# Nanobody substitutions against a bacterial DUF1492 domain-containing protein

Target, DUF1492 domain-containing protein: MNAKEYLKQAFYLDKRINSKLEQVESLNALATKATSTLSDMPKSPNRGTSKLEDTIIKIVDLQEEINRDIDKLVDLKKEIVRTIKKIEDKELQVVLEKRYLCFESWEKIAVEMNYSIQHIFRLHSKALKNIEI

Starting nanobody, numbered sequentially: QVQLVESGGGLVQAGGSLRLSCAASGLTLSDYISGWFRQAPGKEREFVAAIFPNGGTHYADSVKGRFTISRDNSKNTQYLQMNSLKPEDTAVYYCAALATGSRTSLERILYWGQGTQVTVSS

A model of the two together, with the target as the first chain:
């Protein structure tokens, strides 16, 4: 695994969590709508009931996955922090921290560090060469 | 810190009743889809009942007409009234709270209680 792949692991996991959170939001909206429909309907014991139960089970399963992924993300960030701190040059550390732990865009990093984006890319390339996996 | 604490389980004869309670702290139950799951030895966890933030309720077919879920927002507690209990209702019952809406922190979005044993003898 190269340095860039190593550092991106937290970003990919964060993206996975966000995708699952979007799915939970969609399922919650569906379950809420189905609950309102059941309140308004005459009895039909099998119709909305089976669909709503399946939706609730999917929400629970997905939220359990999200909780596990959050635990992994916390651990992974700790490991990445330790690896970044081995780099002697503090300016390189800051570039890596902002990019791979804070998930900032290159443009935001450039503004915050008061550099051109081209200079940030040069610092980033130098920082990657100093990563020891 | 979020905590869900179940109470009210125990031993009861078939045809009897029990009322389970789940008191919450560290979250507001009325903002969550909250409810009950159960697990008998050697079986998969199964859904029992849920109550939604809007007050809507839903029940598994196996308990419909016998169990009633409710929520007391002033006590931040949900209840499962279990009537006409059968030996097949024997299980550990778990309170659950499922977050709704968008989250902006790394906090957990699903909480479980520790479980309370319900045993229905013939």
């Amino acid at each position: 695994m190269n340095a860039k792949e190593y550092l991106k692991q937290a970003f990919y996991l964060d993206k996975r969590i966000n995708s699952k959170l979007e799915q939970v939001e969609s399922l919650n909206a569906l379950a809420t709508k189905a609950t309102s429909t059941l309140s308004d309907m005459p009895k039909s014991p099998n119709r909305g009931t089976s669909k709503l139960e399946d939706t609730i089970i999917k929400i629970v399963d997905l939220q359990e996955e999200i909780n596990r992924d959050i635990d992994k993300l916390v651990d992974l960030k700790k490991e990445i922090v330790r690896t970044i701190k081995k780099i002697e040059d503090k300016e390189l550390q800051v570039v890596l921290e902002k990019r791979y732990l804070c998930f900032e865009s290159w443009e935001k990093i450039a503004v915050e560090m008061n550099y051109s984006i081209q200079h940030i890319f040069r610092l980033h390339s130098k920082a990657l060469k100093n990563i020891e996996i | 810190q979020v905590q869900l604490v179940e109470s009210g389980g125990g031993l009861v004869q078939a045809g009897g009743s029990l009322r389970l309670s789940c008191a919450a702290s560290g979250l507001t139950l009325s903002d969550y889809i909250s409810g009950w799951f159960r697990q008998a030895p050697g079986k998969e966890r199964e859904f029992v009942a849920a109550i939604f933030p809007n007050g809507g309720t839903h029940y598994a077919d196996s308990v419909k007409g016998r169990f009633t879920i409710s929520r007391d927002n002033s006590k931040n507690t949900q209840y499962l009234q279990m009537n006409s209990l059968k030996p097949e209702d024997t299980a550990v019952y778990y309170c659950a709270a499922l977050a709704t809406g968008s989250r902006t922190s790394l906090e957990r979005i699903l909480y479980w209680g520790q479980g309370t044993q319900v045993t229905v003898s013939s």

All structures and binding effects here come from computation rather than measurement.

1. What does Ile33→Thr + Ile109→Val + Leu110→Val do to the starting nanobody? Ile33 in CDR1 grazes target Asn28. In CDR3, Ile109 rests against target Gln63 and Ile66, Leu110 against Gln63 and Glu64, and both backbones hydrogen-bond to Asn67. Prediction: The variant binds worse, with no reliable pose. Three smaller side chains may pack less well, but none can be singled out.

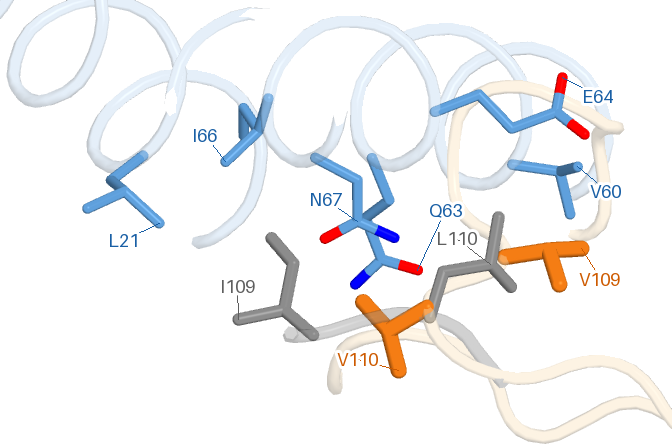
Ile109→Val + Leu110→Val overlaid on the parent's pose near target Gln63 and Asn67, with old side chains gray, new ones orange and target residues blue. In every panel, a dashed line is a polar contact in that particular model; the discussion ignores those that don't recur across predictions.

2. How does Ile33→Leu fare alone, at the position that brushes target Asn28? Prediction: It is expected to be a stronger binder and becomes the parent sequence. Leu33 lightly touches target Asn28 and Ile59, while the binder's Ala99 loses a hydrogen bond to Asn28. Leucine's shape may fit better, though these contacts hardly explain the gain.

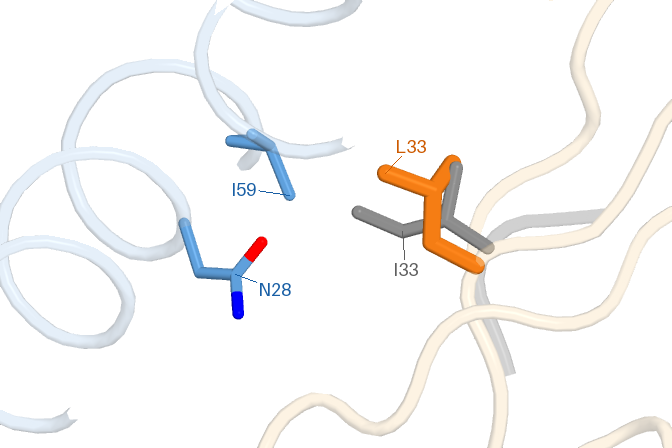
Ile33→Leu beside target Asn28 and Ile59.

3. Leu110 lies against target Gln63 and Glu64, with a backbone hydrogen bond to Asn67. What follows from Leu110→Pro? Prediction: The design is predicted to bind far better and is carried forward. Pro110 sits against target Val60 and Gln63. It gives up the Asn67 bond, and CDR3's hydrogen bonding to Gln63 shifts from Ala99 to Leu98 and Arg103. The ring may steady a favorable loop shape.

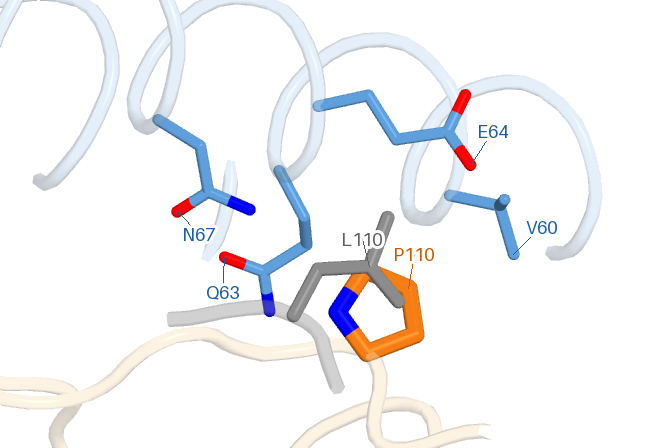
Leu110→Pro with target Val60, Gln63, Glu64 and Asn67.

4. What about Leu98→Lys + Arg108→Thr + Pro110→Phe in CDR3? Leu98 and Pro110 both contact target Val60 and Gln63, while Arg108 meets Asn67 and forms a salt bridge with Asp71. Prediction: A far weaker binder is expected, so the parent sequence stays. No dependable pose emerges. Charge near hydrophobic Val60, the missing arginine or the bulky ring could each contribute.

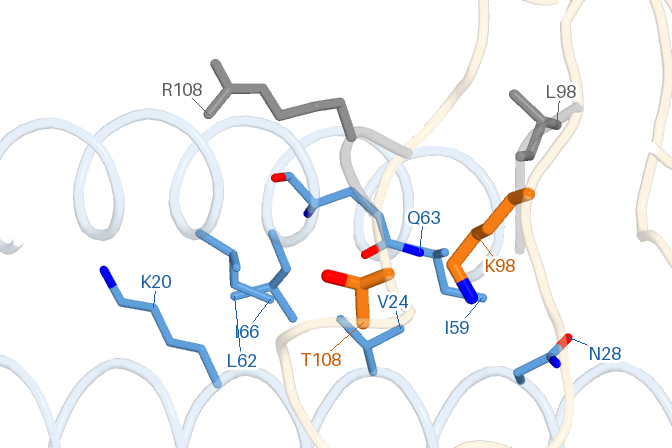
Arg108→Thr + Leu98→Lys overlaid on the parent's pose near target Ile59, Gln63 and Ile66.

5. Ala99 touches target Asn28, Ile109 meets Gln63 and Asn67, and Pro110 meets Val60 and Gln63. How does Ala99→Tyr + Ile109→Val + Pro110→Leu compare? Prediction: This combination is predicted to bind better and is the new parent sequence. The backbones of Tyr99 and Val109 hydrogen-bond to target Gln63, Leu110 regains its Asn67 bond, and the binder's Thr100 bonds to Asn28. This polar network may explain the gain, but credit cannot be divided among the substitutions.

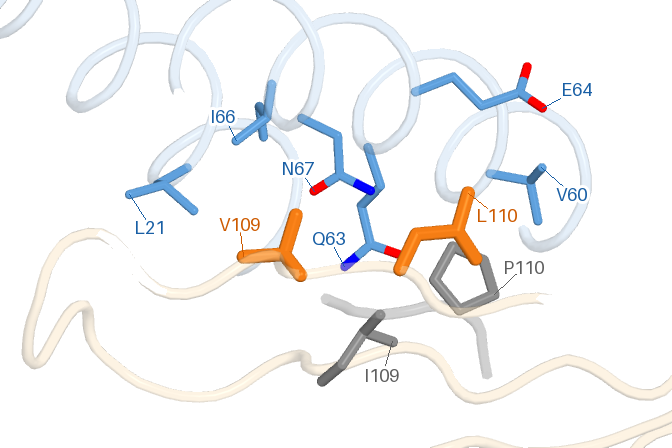
Ile109→Val + Pro110→Leu near target Gln63, Glu64, Ile66 and Asn67.

6. Glu107 in CDR3 only skims target Ile70. What is the effect of Glu107→Ser? Prediction: Binding is expected to be about the same, and the substitution is not kept. Serine makes the same faint contact, suggesting that the charge contributes little.

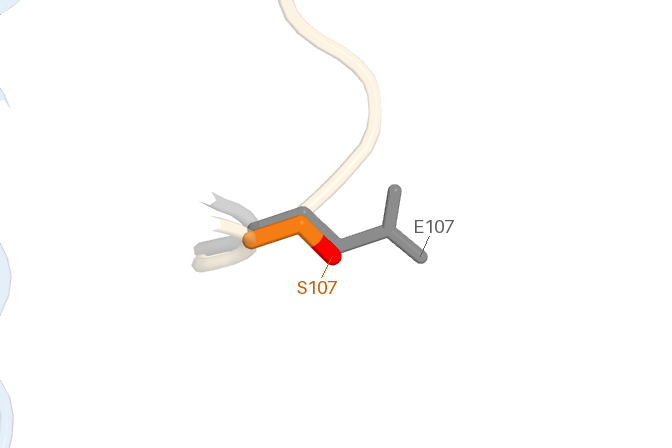
Glu107→Ser, with no target residue near enough to draw.

7. What happens with Phe52→Trp + Tyr59→Asp + Leu110→Trp? In CDR2, Phe52 covers target Ala31, Thr32, Thr35 and Ile56, and Tyr59 grazes Thr49. Leu110 contacts Gln63, Glu64 and Asn67. Prediction: The variant is predicted to bind far worse and is dropped. Trp52 hydrogen-bonds to target Asn28 but leaves Thr32, Trp110 keeps leucine's partners, and Asp59 has no lasting contact. The binder's Asp61 now approaches target Glu53, so repulsion may add to crowding by the larger rings.

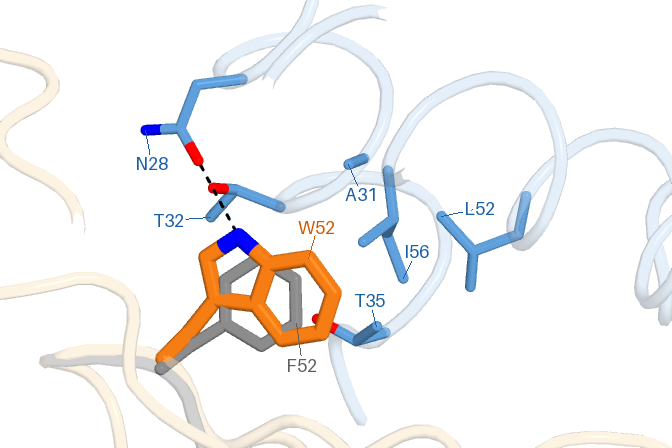
Phe52→Trp among target Asn28, Ala31, Thr32, Thr35 and Ile56.

8. Thr100 in CDR3 rests against target Asn28 and hydrogen-bonds to it. Where does Thr100→Ala lead? Prediction: It is expected to be a weaker binder, so threonine stays. Alanine scarcely reaches Asn28 and has no hydroxyl to offer its amide, which probably explains the loss.

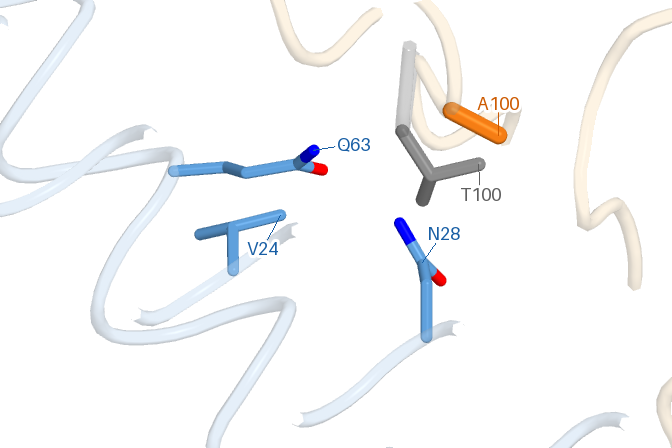
Thr100→Ala near target Val24, Asn28 and Gln63.

9. How does Phe52→Tyr + Leu98→Pro + Arg108→Lys fare? Phe52 occupies the target's Ala31 and Ile56 patch, Leu98 lies against Ile59, Val60 and Gln63, and Arg108 pairs with Asp71. Prediction: The design is predicted to bind far worse and is set aside, with no convincing pose. Proline might distort the base of CDR3, but the other two substitutions could equally matter.

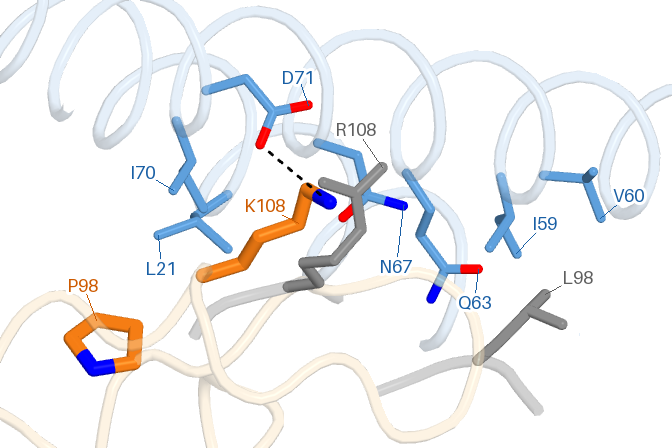
Arg108→Lys + Leu98→Pro near target Ile59, Val60, Asn67 and Asp71.

10. Gly56 in CDR2 brushes target Thr35, Leu106 in CDR3 contacts Leu73, and Arg108 meets Asn67 and Asp71. What does Gly56→Asn + Leu106→Tyr + Arg108→Pro do? Prediction: Binding is expected to be essentially unchanged, and the parent sequence remains. Asn56 settles against target Thr35, while Tyr106 adds contact with Val74 and a hydrogen bond to Lys77. These gains may offset the lost Asp71 salt bridge, or that bridge may matter little.

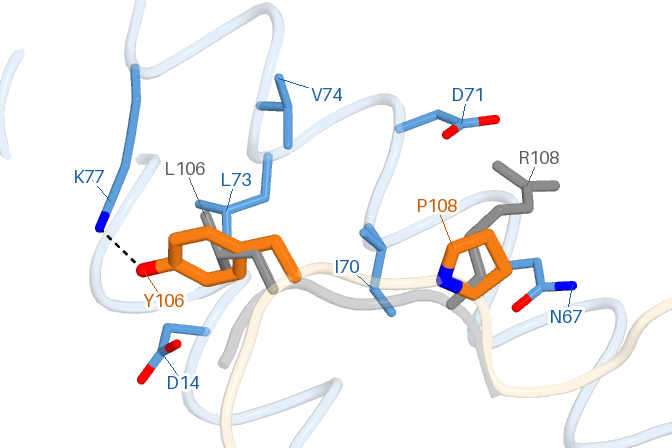
Leu106→Tyr + Arg108→Pro near target Asp71, Leu73, Val74 and Lys77.

11. Val109 nestles against target Gln63 and Ile66, its backbone hydrogen-bonding to Gln63 and Asn67. What comes of Val109→Leu? Prediction: A far weaker binder is expected, and valine is retained. Leucine reaches target Leu21 but loses the Gln63 bond, and the binder's Lys64 loses its bond to Thr49. Valine and the earlier isoleucine both branch at the beta carbon, which may favor the backbone shape needed here.

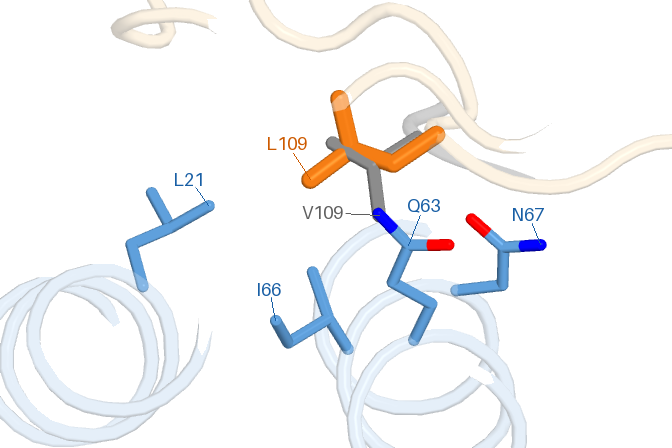
Val109→Leu with target Leu21, Gln63, Ile66 and Asn67.

12. Ser34 in CDR1 has no persistent target contact. What is the result of Ser34→Leu? Prediction: The variant is predicted to bind about as well and is not adopted. Leucine also stays clear of the target, probably explaining the small effect, although contacts elsewhere with target Thr49 and Ile17 lapse.

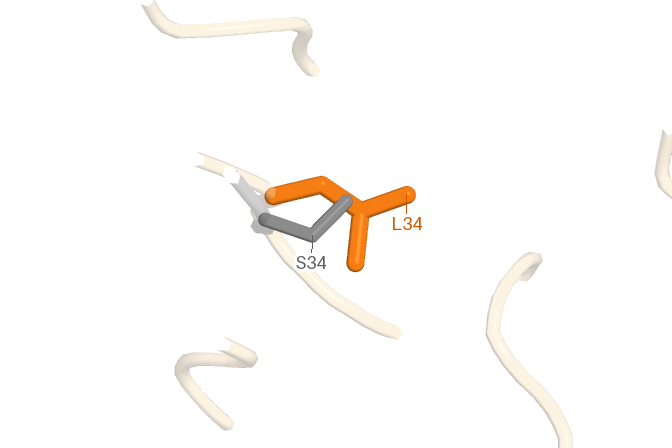
Ser34→Leu, with no target residue in drawing range.

13. What does Leu98→Arg do where leucine meets target Ile59, Val60 and Gln63? Prediction: It is predicted to bind worse, so leucine stays. Arginine gains a hydrogen bond to target Asn28 but leaves Val60, and the binder's Phe52 slips off Ala31 and Thr32. A long, charged side chain seems less suited to this largely hydrophobic spot.

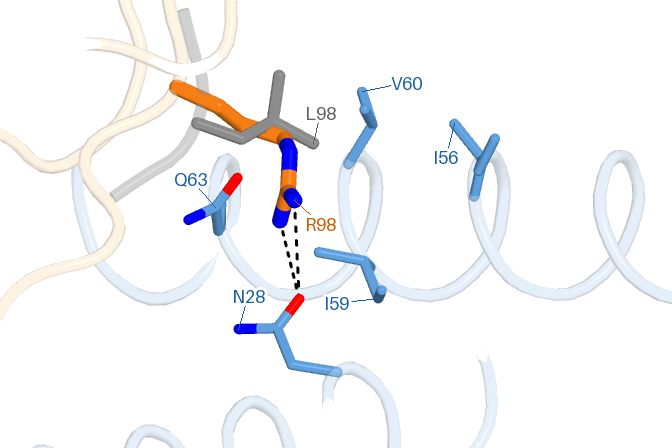
Leu98→Arg near target Asn28, Ile59, Val60 and Gln63.

14. Gly101 in CDR3 grazes target Glu25. How does Gly101→Thr compare? Prediction: Similar binding is expected, and the parent sequence stands. Threonine merely brushes target Asn28, while the backbone hydrogen bond to Gln63 passes from Tyr99 to Leu98. The loop appears to accommodate it without net benefit.

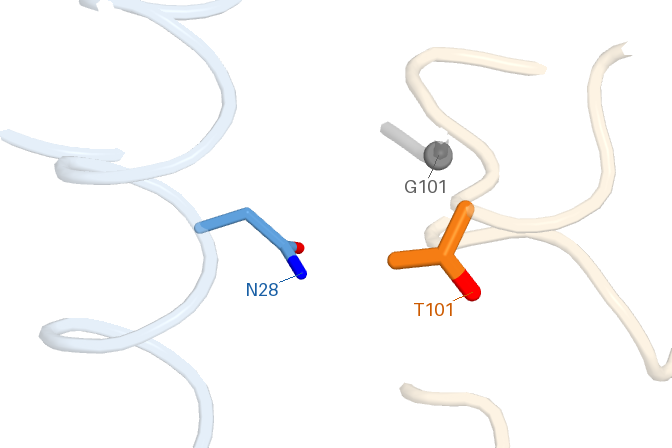
Gly101→Thr beside target Asn28.

15. What follows from Phe52→Thr + Arg108→Trp + Val109→Leu? Phe52 covers the target's Ala31 and Ile56 patch, Arg108 pairs with Asp71, and Val109 contacts Gln63, Ile66 and Asn67. Prediction: The design is expected to be a far weaker binder and is discarded, with no trustworthy pose. Val109→Leu alone was costly in trial 11, and removing the ring at 52 may compound it.

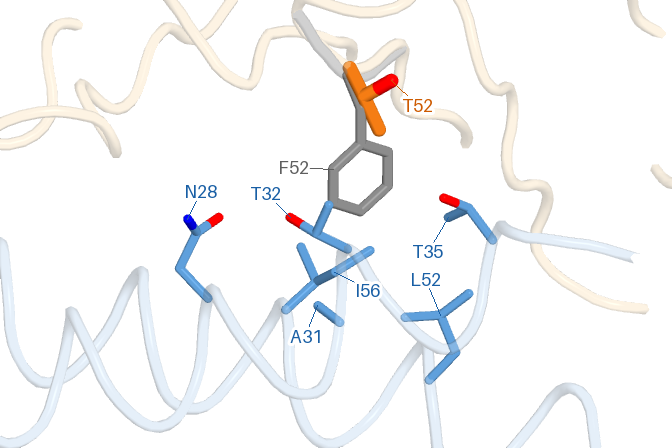
Phe52→Thr overlaid on the parent's pose near target Ala31, Thr35 and Ile56.

The best design comes from trial 5 and differs from the start by Ile33→Leu + Ala99→Tyr + Ile109→Val. It is predicted to bind far better than the start, with moderate confidence in its interface.

Final sequence: QVQLVESGGGLVQAGGSLRLSCAASGLTLSDYLSGWFRQAPGKEREFVAAIFPNGGTHYADSVKGRFTISRDNSKNTQYLQMNSLKPEDTAVYYCAALYTGSRTSLERVLYWGQGTQVTVSS

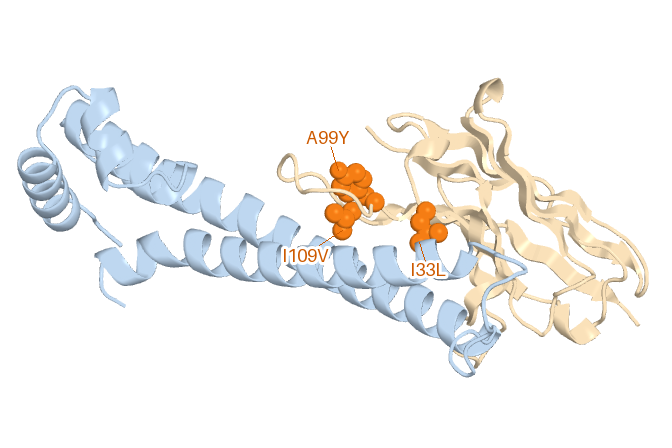
The final complex, with the target pale blue, the binder pale orange and side chains changed from the start as orange spheres.

The predictions favor a binder that covers the target's helical face around Ile56, Ile59 and Val60 with hydrophobic side chains, while CDR3 hydrogen-bonds to Asn28, Gln63 and Asn67. On the binder, that means leucine at 33 and 98, threonine's hydroxyl at 100 and beta-branched valine at 109. Position 110 accepts leucine or proline, depending perhaps on its neighbors, and Tyr99's benefit is never isolated.

The binder's Phe37, Phe47, Phe52 and Trp112 supply aromatic packing, although Phe52 is only replaced in combinations. Its Arg45, Arg103 and Arg108 pair with target Glu64, Asp14 and Asp71, respectively, though Arg108 can be replaced alongside other substitutions. Positions 34, 101 and 107 tolerate the changes tried. The predictions argue against arginine at 98, alanine at 100 and leucine at 109, and less directly against large aromatic rings at 110.